The starting design was a small protein whose β-sheet lay against an alanine- and glycine-rich helix of the target, a bacterial phosphinothricin N-acetyltransferase, while its loops reached a neighboring strand and loop. All structures and binding changes described here came from computer prediction, not from measurement.

Target sequence: MHLRDAVAADAQSVADIYNHYILGTTITFEELAVTHADMAGRIAGLQAAGLPWLVAEHDGVVVGYAYATKWRVRPAYRFSVESTVYLAPEFAGQGVGTALYSSLLQRLIDDGYHLVIGGIALPNPGSVALHEKLGFEKVGEFKQVGFKLDRWIDVGYWQKTLASLPA

Starting binder sequence: GRISVRLYRTDDGNPVAVFVLLDEYNNVLYTIYVEYDEKTGDILIIIDKPAYYEDSGYPYIAERRVFIFRRNR

Here is the predicted structure of the unmutated complex.
């Protein structure tokens, strides 16, 4: 397995992974499939803004991705980001998520960010376990904040303060 | 503001350019997707304007304009 920065050519592979979750799950609150053009714009826009987008490759195939967005646009938030990780479903539970997220967190440390926030549509014990394994702590939960697939969905928030140096 | 450009080819081999226009705070003002269809000579242009709900850092596409220029017609 190989981790690298995304390139615009990854757009179709990334869209294919994400569309699985859009169309069949409550894990994302988007409801309309994303085109490759749409995803190319998202990857290019985020990287142009100086934020990381990483992919995991297995045998030349993109099998997961992770990225960070601004937490909020007002300048005081500039050292806080929200993280996102998605895996091709057949690669869940194989350590790809840990590798991607660890690499993303290190990139964010290197880029000078202070805080990473992850929002998790609940229930999602796999994602909760991944976040807590990586040292995130739960800071709150919004009950029934989403509605998708004819269900009300809770969203929990976990955060991690990024360490600048080891002890 | 500044402009960022990404160049690639689709799986079908069509050249693509993605332009990202940013303000002085590195907020995305527009993304412009341009694809040249090598089989027909047509040009597809998609202009997206992002917006943010109530200071959220996660953008949505507030406005999209699509143009198709049929080069061989």
């Amino acid at each position: 397995m190989h981790l690298r920065d995304a390139v615009a050519a990854d757009a179709q592979s990334v869209a294919d992974i994400y569309n699985h979750y859009i169309l069949g799950t409550t894990i994302t609150f988007e409801e309309l499939a994303v085109t490759h053009a749409d995803m190319a714009g998202r990857i290019a826009g985020l990287q142009a803004a100086g934020l990381p987008w990483l992919v995991a490759e297995h045998d030349g195939v993109v099998v997961g991705y992770a990225y960070a967005t601004k937490w909020r646009v007002r300048p005081a938030y500039r050292f806080s980001v929200e993280s996102t990780v998605y895996l091709a479903p057949e690669f869940a539970g194989q350590g790809v998520g840990t590798a991607l997220y660890s690499s993303l967190l290190q990139r964010l440390i290197d880029d000078g960010y202070h805080l990473v926030i992850g929002g998790i549509a609940l229930p999602n014990p796999g994602s909760v376990a991944l976040h807590e394994k990586l040292g995130f702590e739960k800071v709150g939960e919004f009950k029934q904040v989403g509605f998708k697939l004819d269900r009300w969905i809770d969203v929990g928030y976990w955060q991690k303060t990024l360490a600048s140096l080891p002890a | 503001g500044r402009i960022s450009v990404r160049l690639y080819r689709t799986d079908d081999g069509n050249p693509v350019a993605v332009f990202v226009l940013l303000d002085e705070y590195n907020n995305v003002l527009y993304t412009i997707y341009v694809e040249y269809d090598e089989k027909t000579g047509d040009i597809l242009i998609i202009i997206d304007k992002p917006a943010y709900y109530e200071d959220s850092g996660y953008p949505y596409i507030a406005e999209r304009r699509v143009f198709i220029f049929r080069r061989n017609r």

The first round made the swaps Y8V/S56N. The binder's Tyr8, on its first strand, packed against target Ala8, Ala9 and Ala40, while its loop residue Ser56 grazed target Trp71, Arg72 and Val73. The variant underperformed the starting design in silico and could not be placed reliably on the target. Valine may have been too short to cover the alanines, though neither swap was isolated.

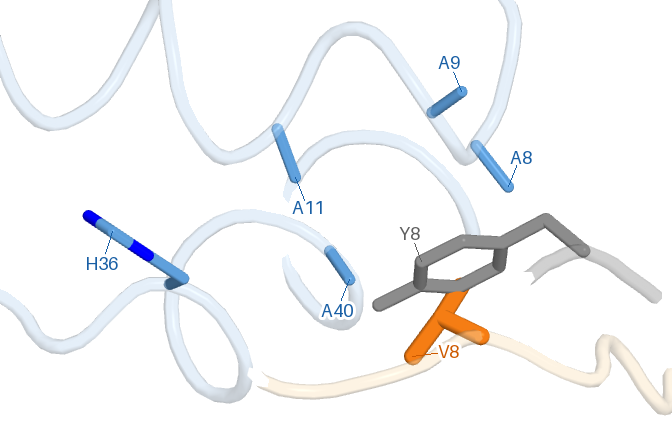
Y8V near target Ala8, Ala9 and Ala40, with the old side chain gray, the new one orange and target residues blue. Only one of the repeated predictions is pictured each time, with dashes for its possible hydrogen bonds; the description keeps to bonds found in a majority of the models.

Y8F/N27D/R64Y altered the same tyrosine and two polar anchors: binder Asn27 hydrogen-bonded to target Lys70, and binder Arg64 formed a salt bridge with target Asp38. Predicted binding was far weaker. With no dependable model of the complex, the loss could not be traced to any one swap.

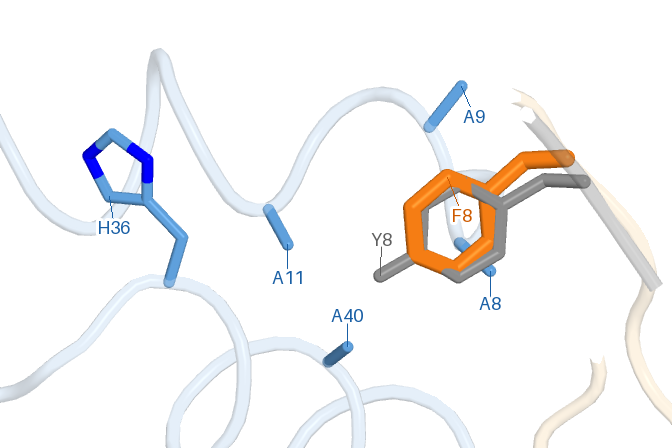
Y8F beside target Ala8, Ala9 and Ala40.

E35D shortened a side chain on the binder's third strand that only brushed target His36. This variant underperformed badly in silico, and its position on the target became uncertain. So marginal a contact did not explain so large an effect.

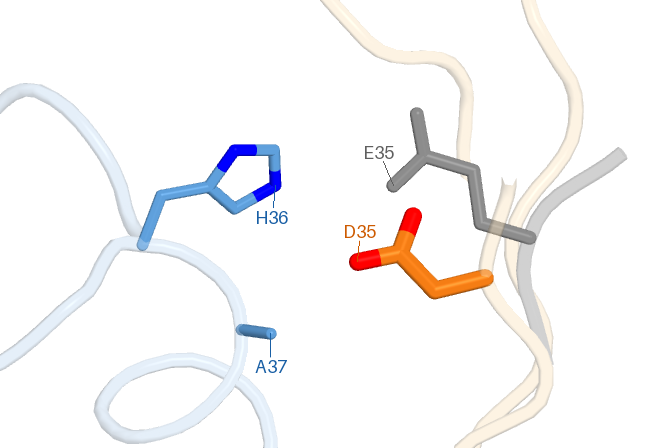
E35D near target His36 and Ala37.

The fourth round tried Y8F alone, removing the hydroxyl from the ring that covered the target's alanines. The variant was predicted to bind more weakly and found no convincing placement. The hydroxyl apparently mattered, although no hydrogen bond from it to the target had been identified.

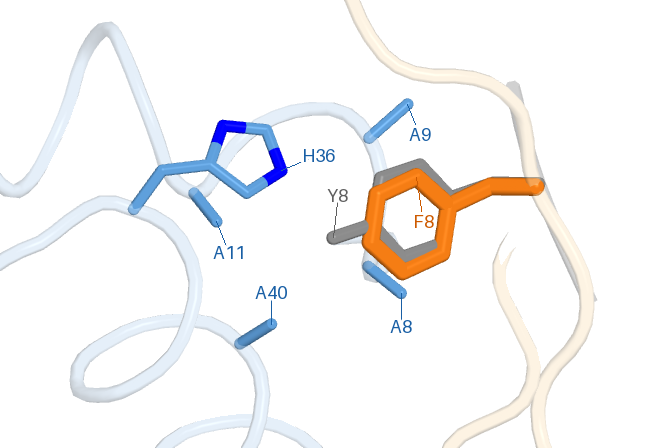
Y8F facing target Ala8, Ala9 and Ala40.

Next came S4D/D11H/V20T. Binder Ser4 and Asp11 lightly touched target Ala48 and Gln12, respectively, and Val20, on the second strand, rested on target Ala44, Gly45 and Ala48. Predicted binding hardly moved. Asp4 packed on Ala48 and binder Arg6 gained a hydrogen bond to target Gln47, but Thr20 lost Ala44 and His11 made no lasting contact. Gains and losses may have canceled, and the starting design stayed in place.

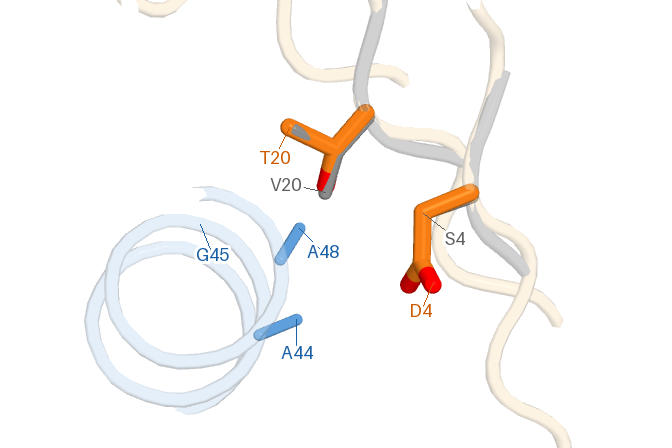
V20T and S4D against target Ala44, Gly45 and Ala48.

S56Q lengthened the binder loop residue that skimmed target Trp71, Arg72 and Val73. It outperformed the starting sequence in silico and became the working design. Gln56 touched the same residues just as lightly, leaving the gain unexplained.

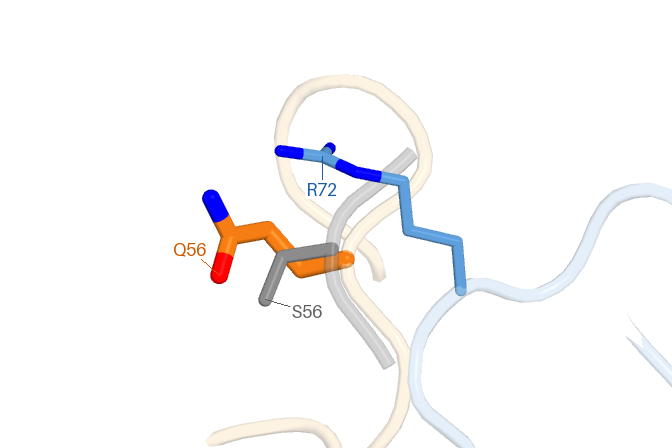
S56Q next to target Arg72.

In the seventh round, V18I added a carbon to a second-strand side chain that sat on target Ala44. The variant was predicted to bind more tightly, and the swap was kept. Ile18 reached target Ala40 as well, while binder Tyr33 gave up its packing on Ala40 and His36. Isoleucine probably filled the space above these small residues better while keeping the β-branching that suits a strand.

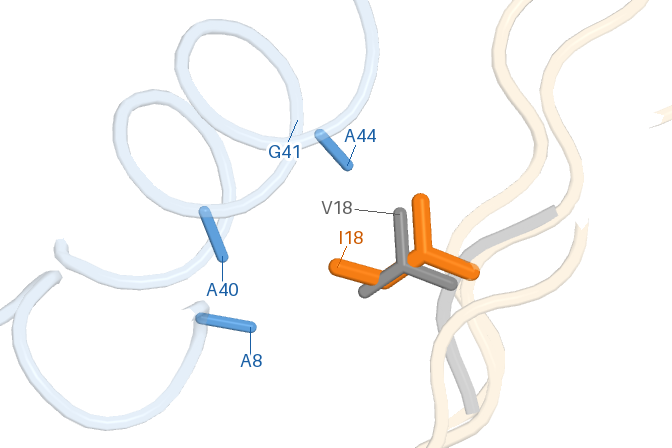
V18I among target Ala8, Ala40, Gly41 and Ala44.

V28I/R64N changed the binder loop valine lying on target Gly45 and the arginine paired with target Asp38. The pair performed on a par with the working design in silico and was not adopted. Ile28 still lay on Gly45, whereas Asn64 lost touch with the target. The salt bridge thus seemed dispensable, unless the isoleucine made up for it.

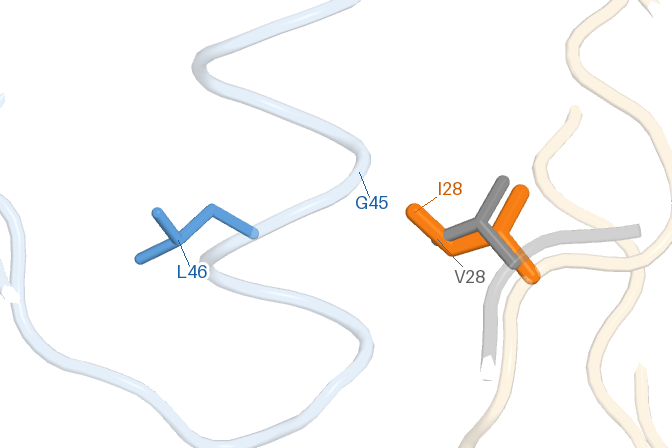
V28I by target Gly45 and Leu46.

L22F put an aromatic ring on the second strand, where the binder's leucine packed against target Ala48 and Ala49. The variant was predicted to bind much more weakly, with no trustworthy bound arrangement. A rigid, bulkier ring may not have fitted where the sheet met the end of the helix.

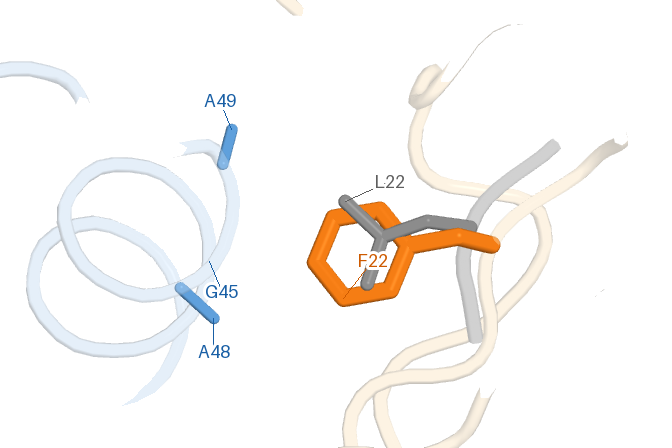
L22F near target Gly45, Ala48 and Ala49.

The tenth round introduced T31I/V66E. Binder Thr31, on the third strand, just reached target Gly41, and Val66, on the fifth, had no regular partner in the target. Together the swaps outperformed the working design in silico and were carried forward. Ile31 packed on Gly41, while Glu66 stayed clear. Glycine leaves a hollow that a nonpolar side chain can fill, a plausible source of the gain, though the swaps were not separated.

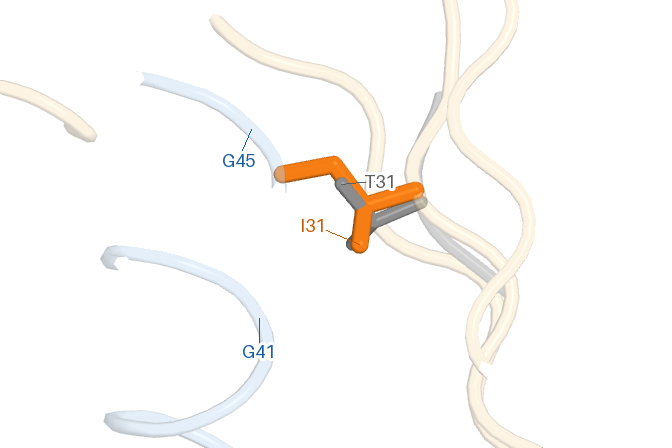
T31I opposite target Gly41 and Gly45.

R6Q/T10N/L44K followed. On the binder's first strand, Arg6 now only grazed target Ala44, Gln47 and Ala48, and Thr10 brushed target His36; binder Leu44 made no persistent contact. The variant was predicted to bind more tightly and became the working design. Gln6 hydrogen-bonded to target Gln47 and the backbone of Ala8, and packed on Ala8 and Ala44. Binder Asp11 took over from Tyr33 in hydrogen-bonding to His36, and Ser4 settled on Ala48. Asn10 and Lys44 had no steady partners, making the glutamine's amide the likeliest contributor, though an unproven one.

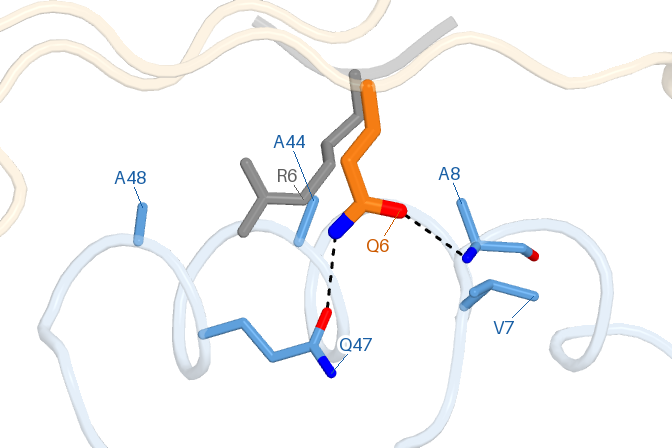
R6Q among target Ala8, Ala44, Gln47 and Ala48.

The twelfth round combined I31T/E54L/Q56R. Binder Ile31 covered target Gly41, the backbone of Glu54 hydrogen-bonded to target Arg72, and Gln56 skimmed the same target loop. Predicted binding was essentially unchanged, and the swaps were dropped. Thr31 let go of Gly41, Leu54 only grazed Arg72, and Arg56 brought a like charge near it. The contacts did not explain this tolerance, which cast some doubt on the importance of Ile31.

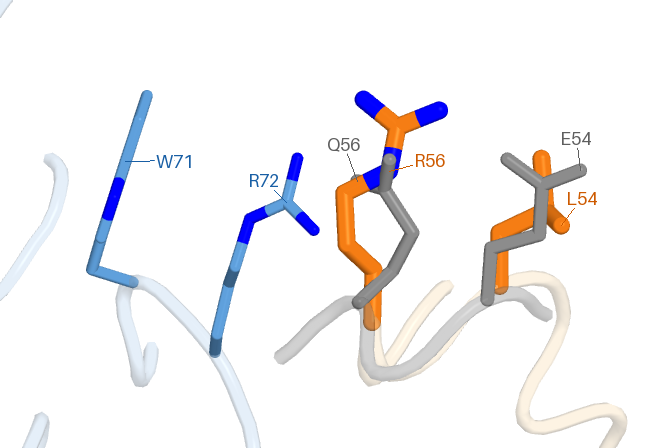
Q56R and E54L beside target Trp71 and Arg72.

I45V trimmed a residue on the binder's fourth strand that had no stable contact with the target. It matched the working design in silico and was set aside. Valine likewise stayed out of the interface, which probably explained the indifference.

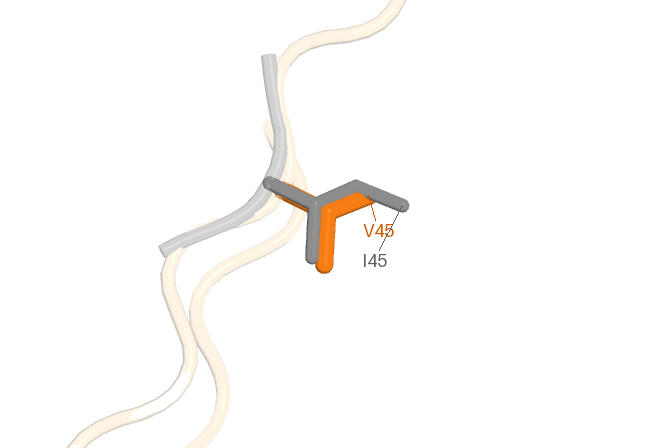
I45V, with no target residue close enough to be drawn.

Y52W enlarged a binder loop ring that leaned on target Val73. The prediction stayed about level, so tyrosine was retained. Trp52 made no lasting contact, and binder Val28 and Tyr58 lost their respective contacts with target Gly45 and Arg42, suggesting that none of these contributed much.

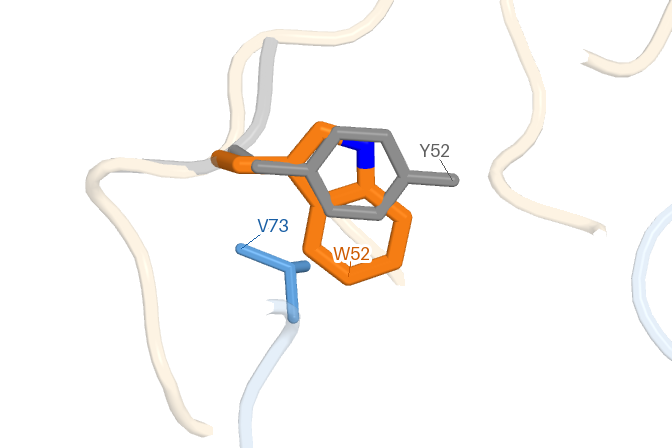
Y52W near target Val73.

The fifteenth round made S4A/P50Q. Binder Ser4 packed on target Ala48, whereas Pro50, on the fourth strand, had no consistent target contact. The variant outperformed the working design in silico and replaced it. Ala4 kept the contact with Ala48 and Gln50 stayed apart. The backbone of binder Asn26 gained a hydrogen bond to target Lys70, while the Val28 and Tyr58 contacts with Gly45 and Arg42 lapsed. A methyl group may have suited alanine better than a hydroxyl did, or removing proline may have eased the strand.

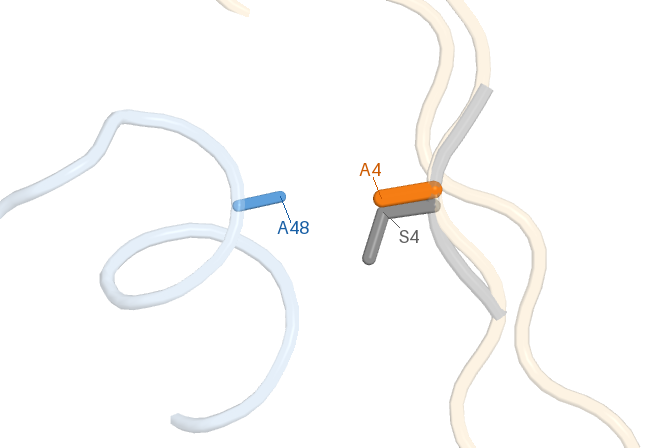
S4A against target Ala48.

L22Y/I31A changed the binder's leucine over target Ala48 and Ala49 and its isoleucine over target Gly41. Predicted binding fell sharply, and no reliable complex emerged. The result echoed L22F, again suggesting that a ring fitted poorly there, although shrinking Ile31 could have contributed.

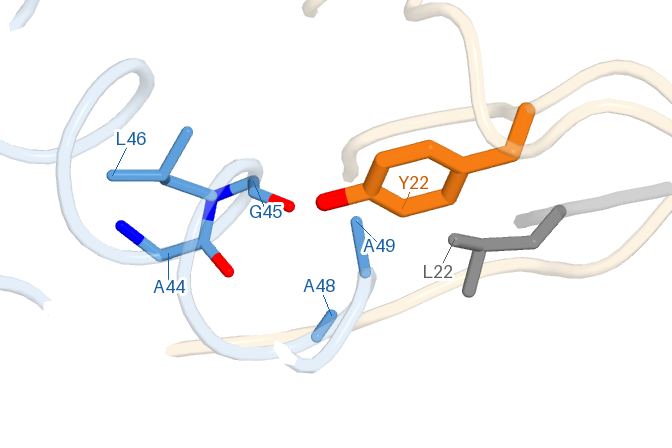
L22Y near target Gly45, Ala48 and Ala49.

Y8F/N27W revisited the binder's tyrosine on target Ala8, Ala9 and Ala40, along with the asparagine hydrogen-bonded to target Lys70. The variant underperformed the working design in silico. Phe8 kept its packing and added target Ala37, and binder Asp55 gained a salt bridge to target Arg72. Trp27 lay against Lys70 and Val73 but lacked the hydrogen bond. Extra contacts evidently did not offset the loss of the hydroxyl, the amide or both.

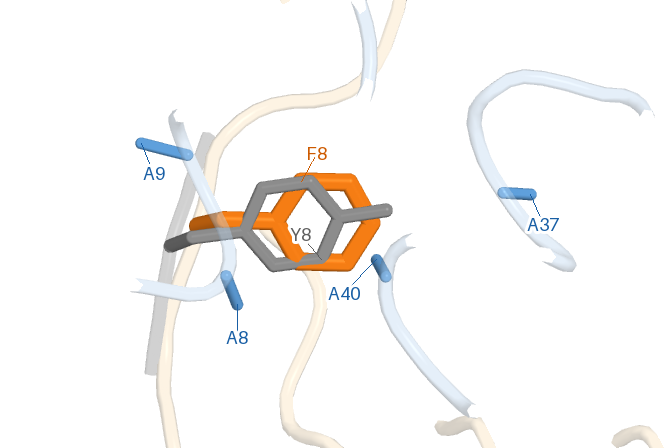
Y8F over target Ala8, Ala9, Ala37 and Ala40.

The best design overall came from the fifteenth round and carried S4A/R6Q/T10N/V18I/T31I/L44K/P50Q/S56Q/V66E. It was predicted to bind far more tightly than the starting design, with a confidently modeled interface.

Final binder sequence: GRIAVQLYRNDDGNPVAIFVLLDEYNNVLYIIYVEYDEKTGDIKIIIDKQAYYEDQGYPYIAERREFIFRRNR

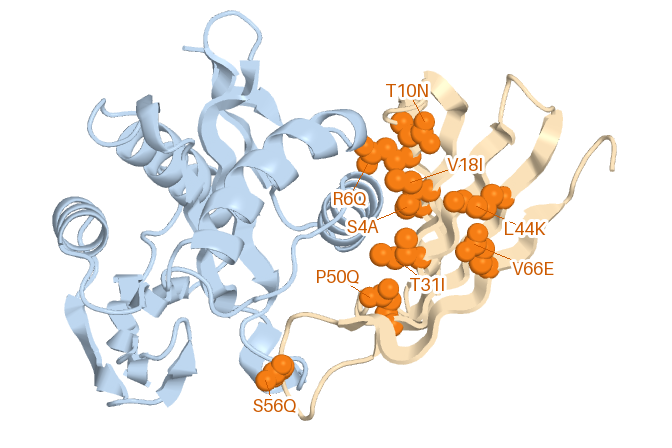
The final complex, with the target pale blue, the binder pale orange and side chains that differ from the start as orange spheres.

For this target, the predictions favored a sheet of closely fitting aliphatic side chains over the helix: binder Ile18 on target Ala40, Gly41 and Ala44, Val20 on Ala44, Gly45 and Ala48, and Leu22 on Ala48 and Ala49. Binder Ile31 and Ala4 extended that surface, though neither was tested alone. Tyrosine was preferred at binder position 8, over the target's alanine patch.

Around this center, the favored design placed polar groups: binder Gln6 at target Gln47 and the Ala8 backbone, Asp11 at His36, Asn27 at Lys70, and Asp55 at Val73 and Arg74. The predictions also preferred glutamine to serine at binder position 56 and glutamate to aspartate at 35, for reasons the contacts did not reveal, while the Arg64 salt bridge appeared less important. They argued against aromatic rings at binder position 22 and against replacing Tyr8, even with phenylalanine.